# Mutating a minibinder against a DUF4348 domain-containing protein

The target is a DUF4348 domain-containing protein from Bacteroidota.

Target sequence: MKYTKTVLITSIFYLFFINNHLHGQSKSKEELGNSLVESILSKNIESFKVLLLPKKVVLKLLENNTPENINKEERDSLMKQSESAYDNIFISQYENNFLKIVQLTETNKIDWSNLKFEILYKYSSKQHEYDPFLIHTRLINSDYNHFYFSAVRYKGKWFLEDEMEITKDEKYAPND

Starting binder sequence: MSEEEELLRALRRKAHSVLASRLGPGAIMLMIDVFAARSAEEIYQALLEARERSEPDSPMYRLADEVIRWYEENRR

The predicted pose of the binder on its target:
Amino acid sequence: MKYTKTVLITSIFYLFFINNHLHGQSKSKEELGNSLVESILSKNIESFKVLLLPKKVVLKLLENNTPENINKEERDSLMKQSESAYDNIFISQYENNFLKIVQLTETNKIDWSNLKFEILYKYSSKQHEYDPFLIHTRLINSDYNHFYFSAVRYKGKWFLEDEMEITKDEKYAPND
Amino acid sequence: MSEEEELLRALRRKAHSVLASRLGPGAIMLMIDVFAARSAEEIYQALLEARERSEPDSPMYRLADEVIRWYEENRR
Repeated sequence: MKYTKTVLITSIFYLFFINNHLHGQSKSKEELGNSLVESILSKNIESFKVLLLPKKVVLKLLENNTPENINKEERDSLMKQSESAYDNIFISQYENNFLKIVQLTETNKIDWSNLKFEILYKYSSKQHEYDPFLIHTRLINSDYNHFYFSAVRYKGKWFLEDEMEITKDEKYAPND
Repeated sequence: MSEEEELLRALRRKAHSVLASRLGPGAIMLMIDVFAARSAEEIYQALLEARERSEPDSPMYRLADEVIRWYEENRR
């Protein structure tokens, strides 16, 4: 009896940690932004990748939004192409983008401390519980002063969606 | 199939093919909008917005612009 309860509790913890590790757990833009910065500072590509909108979520969003009247063969073809693009193109581009940000940080001695993450723009979205944003923070550095990243709040959780960008000058104006 | 449905299907296929060819800022969001669209006009407006918010030499600008030009020629 005692060993059975211990094994059950341990198994529940293991499943909980696996699930949290494989899915984003950021509950705010600040938590997402801080996790992103920590991945950059630690040069940890795996801690960066867990912040991305997961493949399963992307494919579910695409499939759930396919119109009922679309031809089944067309739908299946589009879904297979999307999965292939995610696996073979998008992930590689996310990784390359992260590595570039790490390299720029080292080369230019970028100071990632004391950041304030601001929503510059909320994109229109027709999708339930899918809220895409452009987020900005000011960097204290003589040559690179602005960090931008695209994020999505999906069902109350925040994920990275697209490429990140460091610029020398303001590139995107705040939306009034 | 109506003319409007044929145009929507053709534009969705073209837009998806281009957007799936490389990641650009907002590409996943735009792919969702392309899948969800109920008319070619909805896809067209989403592409126009994506282009407007992108730098002219950025990947998203080029991807959106390619599909926009294709559509404008094919809807004549």

All structures here are modelled, and every effect on binding is a prediction rather than a measurement.

Trial 1. Binder A36, in helix 2, rests against target N65. Is A36I predicted to weaken or strengthen the grip of the parent sequence (the best design so far, here the starting binder)? Result: Weaken it. I36 still meets only N65, so the branched side chain seems to add bulk without finding a new partner.

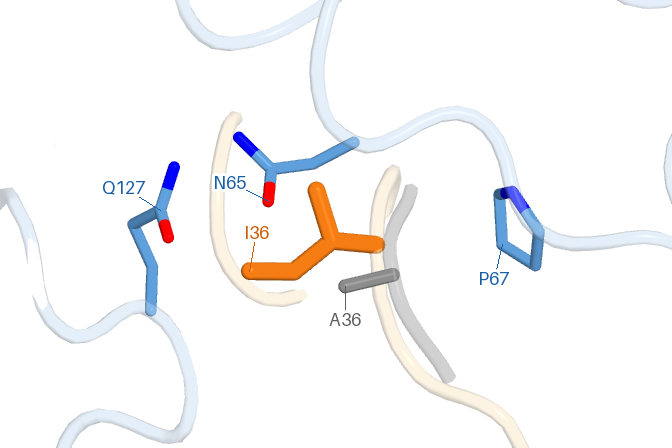
A36I near target N65, P67 and Q127, with the old side chain gray, the new one orange and target residues blue. The close-ups each come from a single predicted structure, whose polar contacts are dashed; a bond that most other predictions lack is treated as absent in the text.

Trial 2. Binder S58 lies in a loop and makes no lasting contact with the target. Would S58D be expected to bind better or worse than the parent sequence? Result: Better, and S58D is kept. D58 has no lasting contact either, although binder P25 now meets target D162. The contacts leave the gain unexplained.

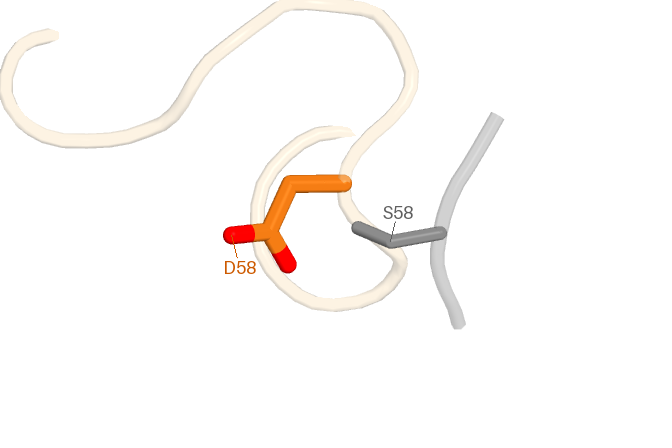
S58D, with no target residue near enough to draw.

Trial 3. Binder I32, in helix 2, lies against target L61, L62 and N65. Does I32V bind less well than the parent sequence in the prediction? Result: Yes, less well. Valine keeps L61 and N65 and touches Q127, but loses L62. Being one carbon shorter, it probably covers the leucine pair less fully.

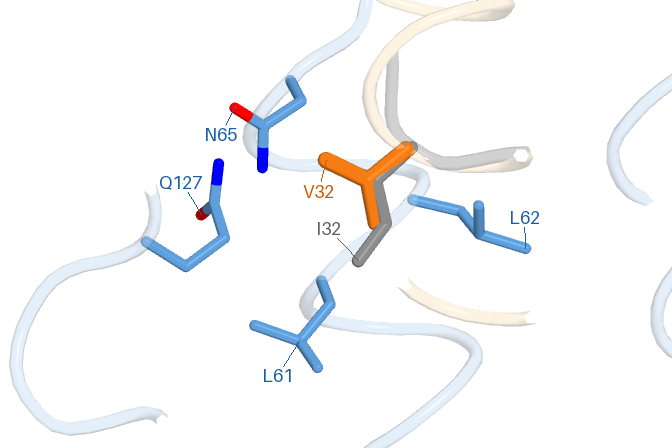
I32V beside target L61, L62, N65 and Q127.

Trial 4. Binder R12, in helix 1, touches target I70 and L78 and forms a salt bridge with E74. Binder F35, in helix 2, contacts target L62, L78 and M79. With R12K and F35L together, does predicted binding go up, go down or stay flat? Result: Down, steeply. The model finds no reliable placement for this binder, so new contacts cannot be read. Both side chains shrink, which may loosen the packing around L78, but neither mutation can be blamed alone.

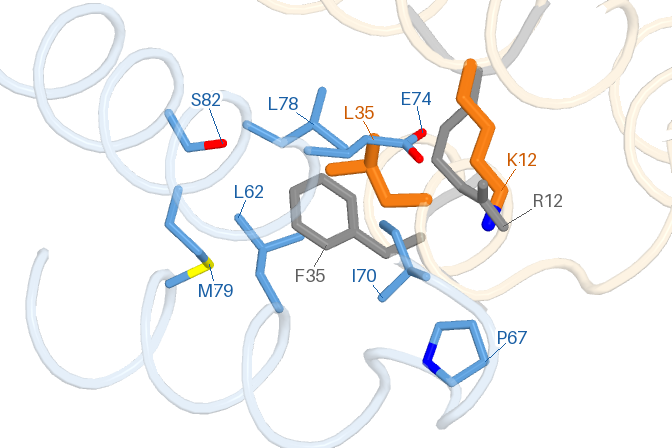
R12K and F35L overlaid on the earlier design's pose, near target L62, I70, E74, L78 and M79.

Trial 5. Binder M29, in helix 2, touches target S125 and Y130. Is M29S modelled as a tighter or looser binder than the parent sequence? Result: Neither; they are about equal, and M29 stays. Serine keeps Y130 and hydrogen-bonds to S125 and the backbone of S124. These bonds plausibly make up for the lost nonpolar bulk.

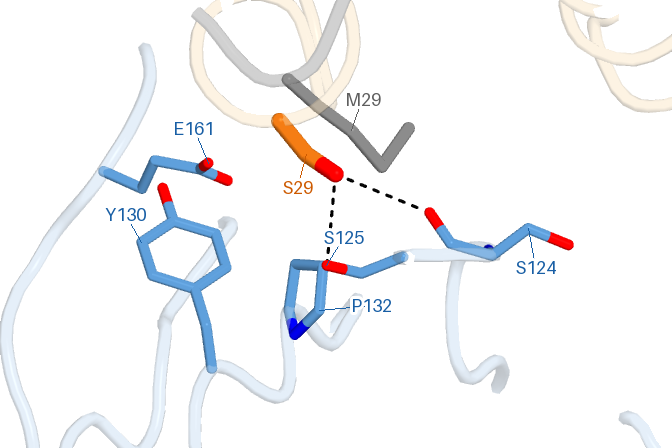
M29S among target S124, S125, Y130 and P132.

Trial 6. Binder L23, in the loop between helices 1 and 2, contacts target F90, Q93 and Y94, and its backbone hydrogen-bonds to Q93. Binder I32 meets target L61, L62 and N65. Should L23G with I32T weaken or strengthen the predicted grip? Result: Weaken it greatly. G23 only grazes Q93, while T32 keeps all three neighbours. Glycine may leave the aromatic rings uncovered and the loop too flexible, and threonine brings a hydroxyl to a leucine surface. Their shares of the loss are unknown.

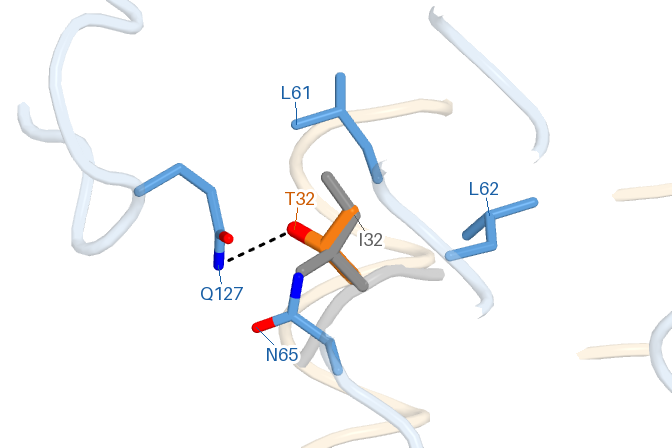
I32T, one of this trial's mutations, beside target L61, L62, N65 and Q127.

Trial 7. Binder L23 contacts target F90, Q93 and Y94, while binder A27, in helix 2, has no consistent partner. Would L23P with A27R be predicted to bind better or worse than the parent sequence? Result: Better, and both are carried forward. P23 touches target Q93 and E163. R27 lies against F90, hydrogen-bonds to Q93 and Y94, and forms a salt bridge with D162, while its backbone bonds to E161. The backbones of binder S21 and G24 gain bonds to target Q93 and D162, respectively. Arginine seems to suit this aromatic and acidic patch, and proline may steady the loop, though neither is tested alone.

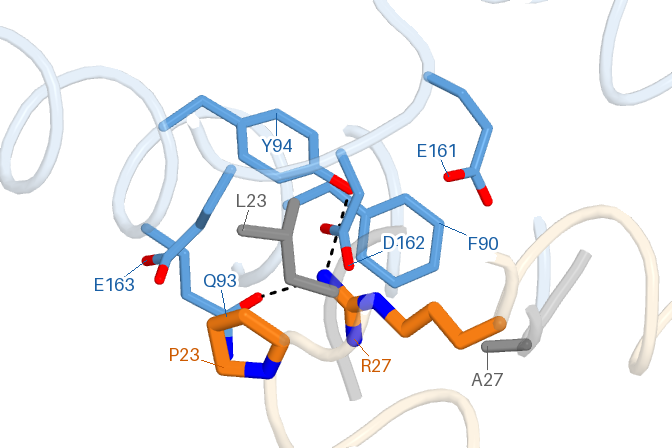
L23P and A27R with target F90, Q93, Y94, E161, D162 and E163.

Trial 8. Binder P23 touches target Q93 and E163. Binder I28, in helix 2, contacts target V58, F90 and E161, with a backbone hydrogen bond to E161. Is P23E with I28V expected to bind less well than the parent sequence? Result: Yes, less well. E23 retains only Q93, V28 loses F90, and binder G24 loses its bond to target D162. An acid near the target's acidic loop and a shorter nonpolar side chain could each contribute.

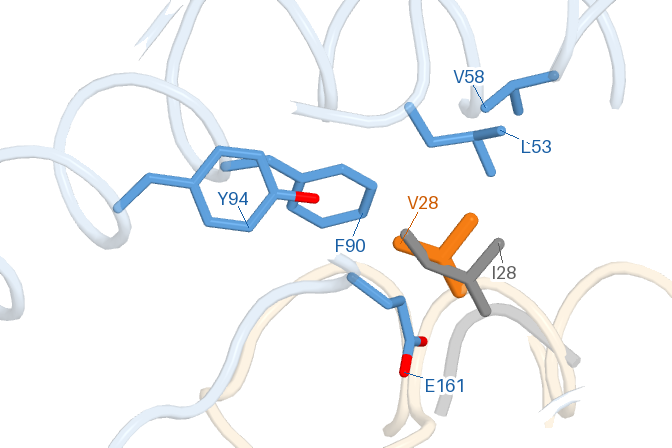
I28V, one of this trial's mutations, near target L53, V58, F90 and E161.

Trial 9. Binder P25, in the loop before helix 2, only brushes target Y123, S150, E161, D162 and Y172. Binder D58 by now touches target Y172 and hydrogen-bonds to it. Up, down or flat: how does P25D with D58E affect computed binding? Result: Down. D25 hydrogen-bonds to Y123 and S150, but E58 makes only glancing contact with K171 and Y172. The lost Y172 bond, or a negative charge close to target D162 and E163, may outweigh the new bonds.

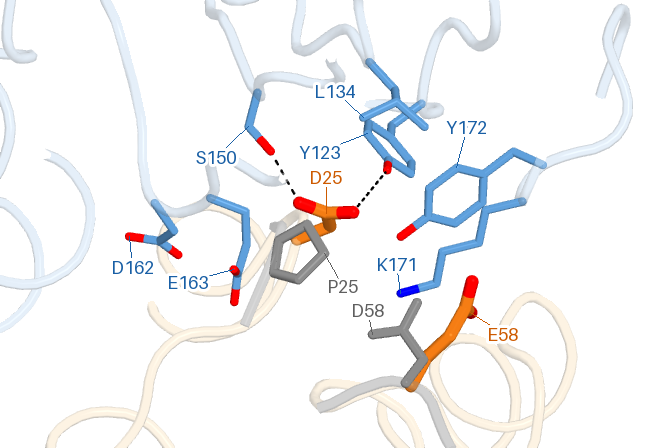
P25D and D58E with target Y123, S150, D162, E163, K171 and Y172.

Trial 10. Binder I28 sits against target V58, F90 and E161. Relative to the parent sequence, is I28L predicted to be tighter or looser? Result: Looser. Leucine keeps V58 and E161, including the backbone bond, but loses F90, just as valine does. Since leucine and isoleucine are the same size, shape probably matters here.

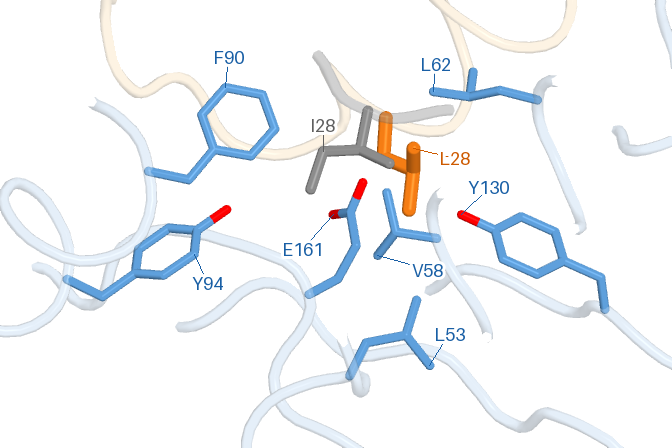
I28L among target L53, V58, L62, F90 and E161.

Trial 11. Binder R12 contacts target I70 and L78 and pairs with E74, while binder F35 meets target L62, L78 and M79. Does R12Q with F35L weaken or strengthen the modelled grip? Result: It weakens it severely. Q12 merely skims P67, with no salt bridge, and L35 touches L62 and N65. Neither reaches L78, which suggests that this end of the interface has lost its anchor. F35L is also present in trial 4, so its effect cannot be separated from that of replacing R12.

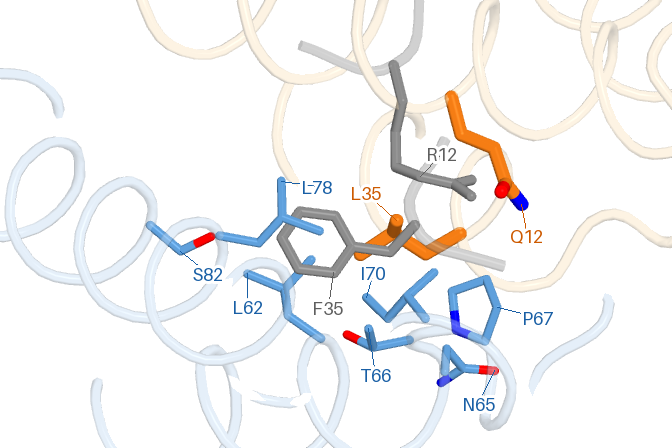
R12Q and F35L near target L62, N65, P67, I70 and L78.

Trial 12. Binder I32 now contacts target L61, L62, N65 and Y130, and binder R53, in helix 3, touches target Y123. Would I32L with R53M be expected to bind better or worse than the parent sequence? Result: Worse. L32 keeps its neighbours and adds Q127, and M53 adds Y121, so their own contacts do not explain the drop. Losses elsewhere may matter, including the hydrogen bond from the backbone of binder G26 to target E161.

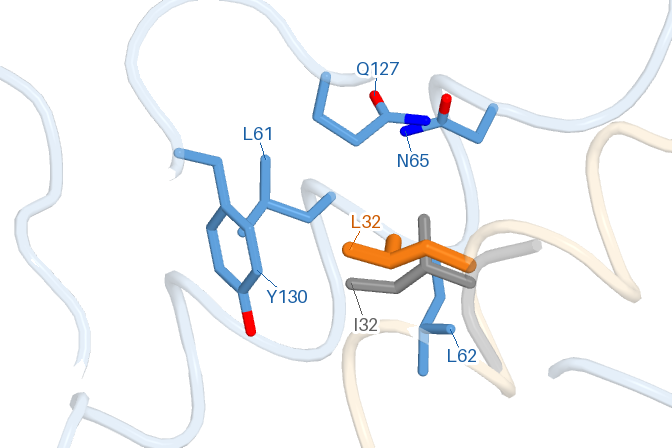
I32L, one of this trial's mutations, beside target L61, L62, N65, Q127 and Y130.

Trial 13. Binder P25 lightly touches target Y123, S150, E161, D162 and Y172, and binder F35 contacts target L62, L78 and M79. Is P25R with F35M predicted to bind less well than the parent sequence? Result: No, it binds better, and both mutations are kept. R25 lies along target Y148, F149, S150 and E163, hydrogen-bonds to Y172 and the E163 backbone, and forms a salt bridge with E165. It also comes near the like charge of K171. M35 retains only L78. The long, positive arginine looks the likelier source of the gain, but no variant isolates it.

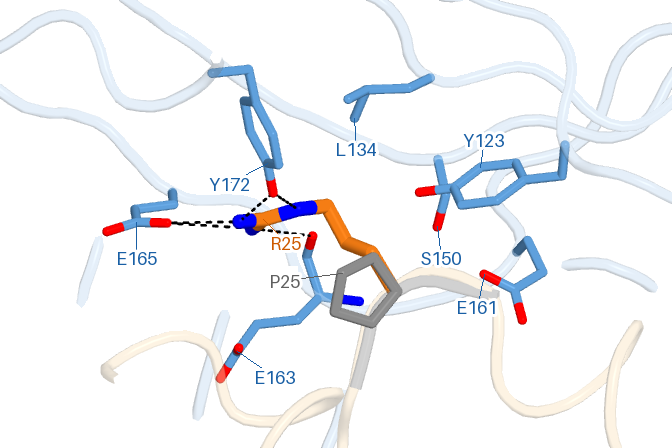
P25R, one of this trial's mutations, near target Y123, S150, E163, E165 and Y172.

Trial 14. Binder R38, in the loop after helix 2, rests against target P67. Does R38F send predicted binding up or down, or leave it flat? Result: Down. F38 also touches only P67, while binder A20 loses target F90 and binder G24 loses its bond to target D162. The ring apparently finds no pocket to fill, though the local contacts give no clear cause.

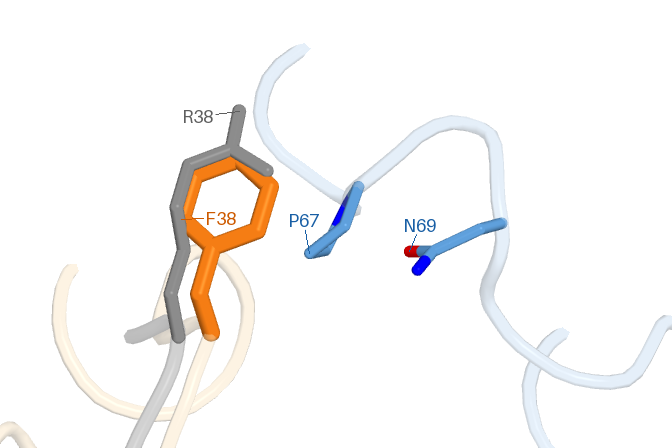
R38F beside target P67 and N69.

Trial 15. Binder G24, in the loop before helix 2, hydrogen-bonds through its backbone to target D162. Is G24P modelled as tighter or looser than the parent sequence? Result: Looser. P24 scarcely reaches D162, and binder S21 loses its backbone bond to target Q93. Proline has no backbone NH to donate and restricts the turn, and either could explain the loss.

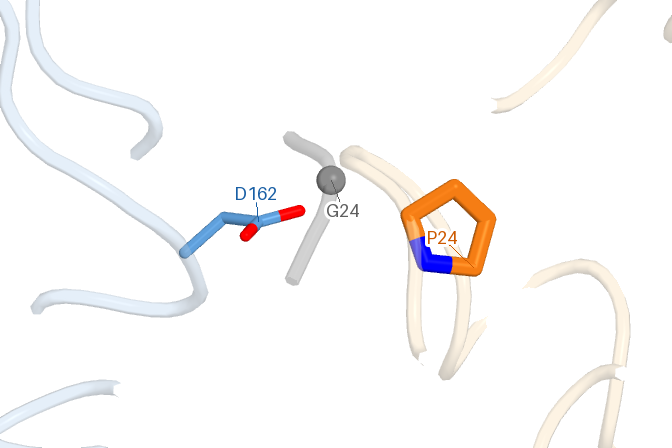
G24P next to target D162.

The best design overall comes from trial 13. It carries L23P, P25R, A27R, F35M and S58D, and is predicted to bind far better than the starting binder.

Final binder sequence: MSEEEELLRALRRKAHSVLASRPGRGRIMLMIDVMAARSAEEIYQALLEARERSEPDDPMYRLADEVIRWYEENRR

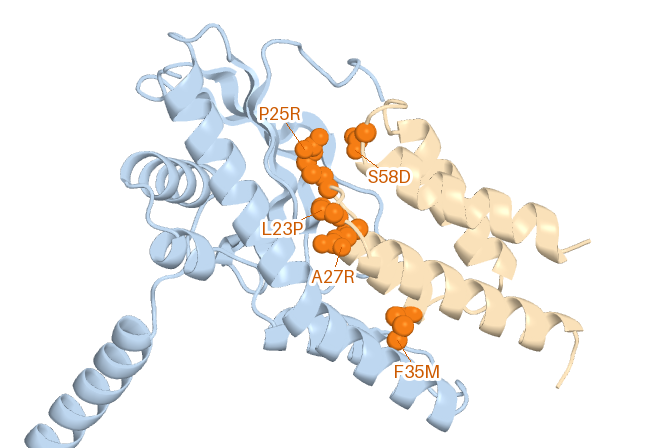
The final complex, with the target pale blue, the binder pale orange and side chains that differ from the start as orange spheres.

For this target, the predictions favor positive charge and backbone hydrogen bonds facing its acidic stretch from E161 to E165. Binder R25 pairs with target E165 and binder R27 with target D162, helped by P23 and a glycine at 24. Variants with an acid at binder position 23 or 25, glycine at 23 or proline at 24 fare worse, though only the last is tested alone.

Along binder helix 2, the models prefer isoleucine at 28, against target V58 and F90, and at 32, against target L61 and L62. Neither shorter side chains nor leucine improves on it. Binder position 29 accepts methionine or serine, whereas isoleucine at 36 and phenylalanine at 38 are best avoided.

Around target L78, the predictions favor keeping binder R12, with its salt bridge to target E74, and methionine or phenylalanine at binder position 35. Replacing R12 while placing leucine at 35 is heavily penalized. At binder position 58, they favor aspartate, which in the final model hydrogen-bonds to target Y172.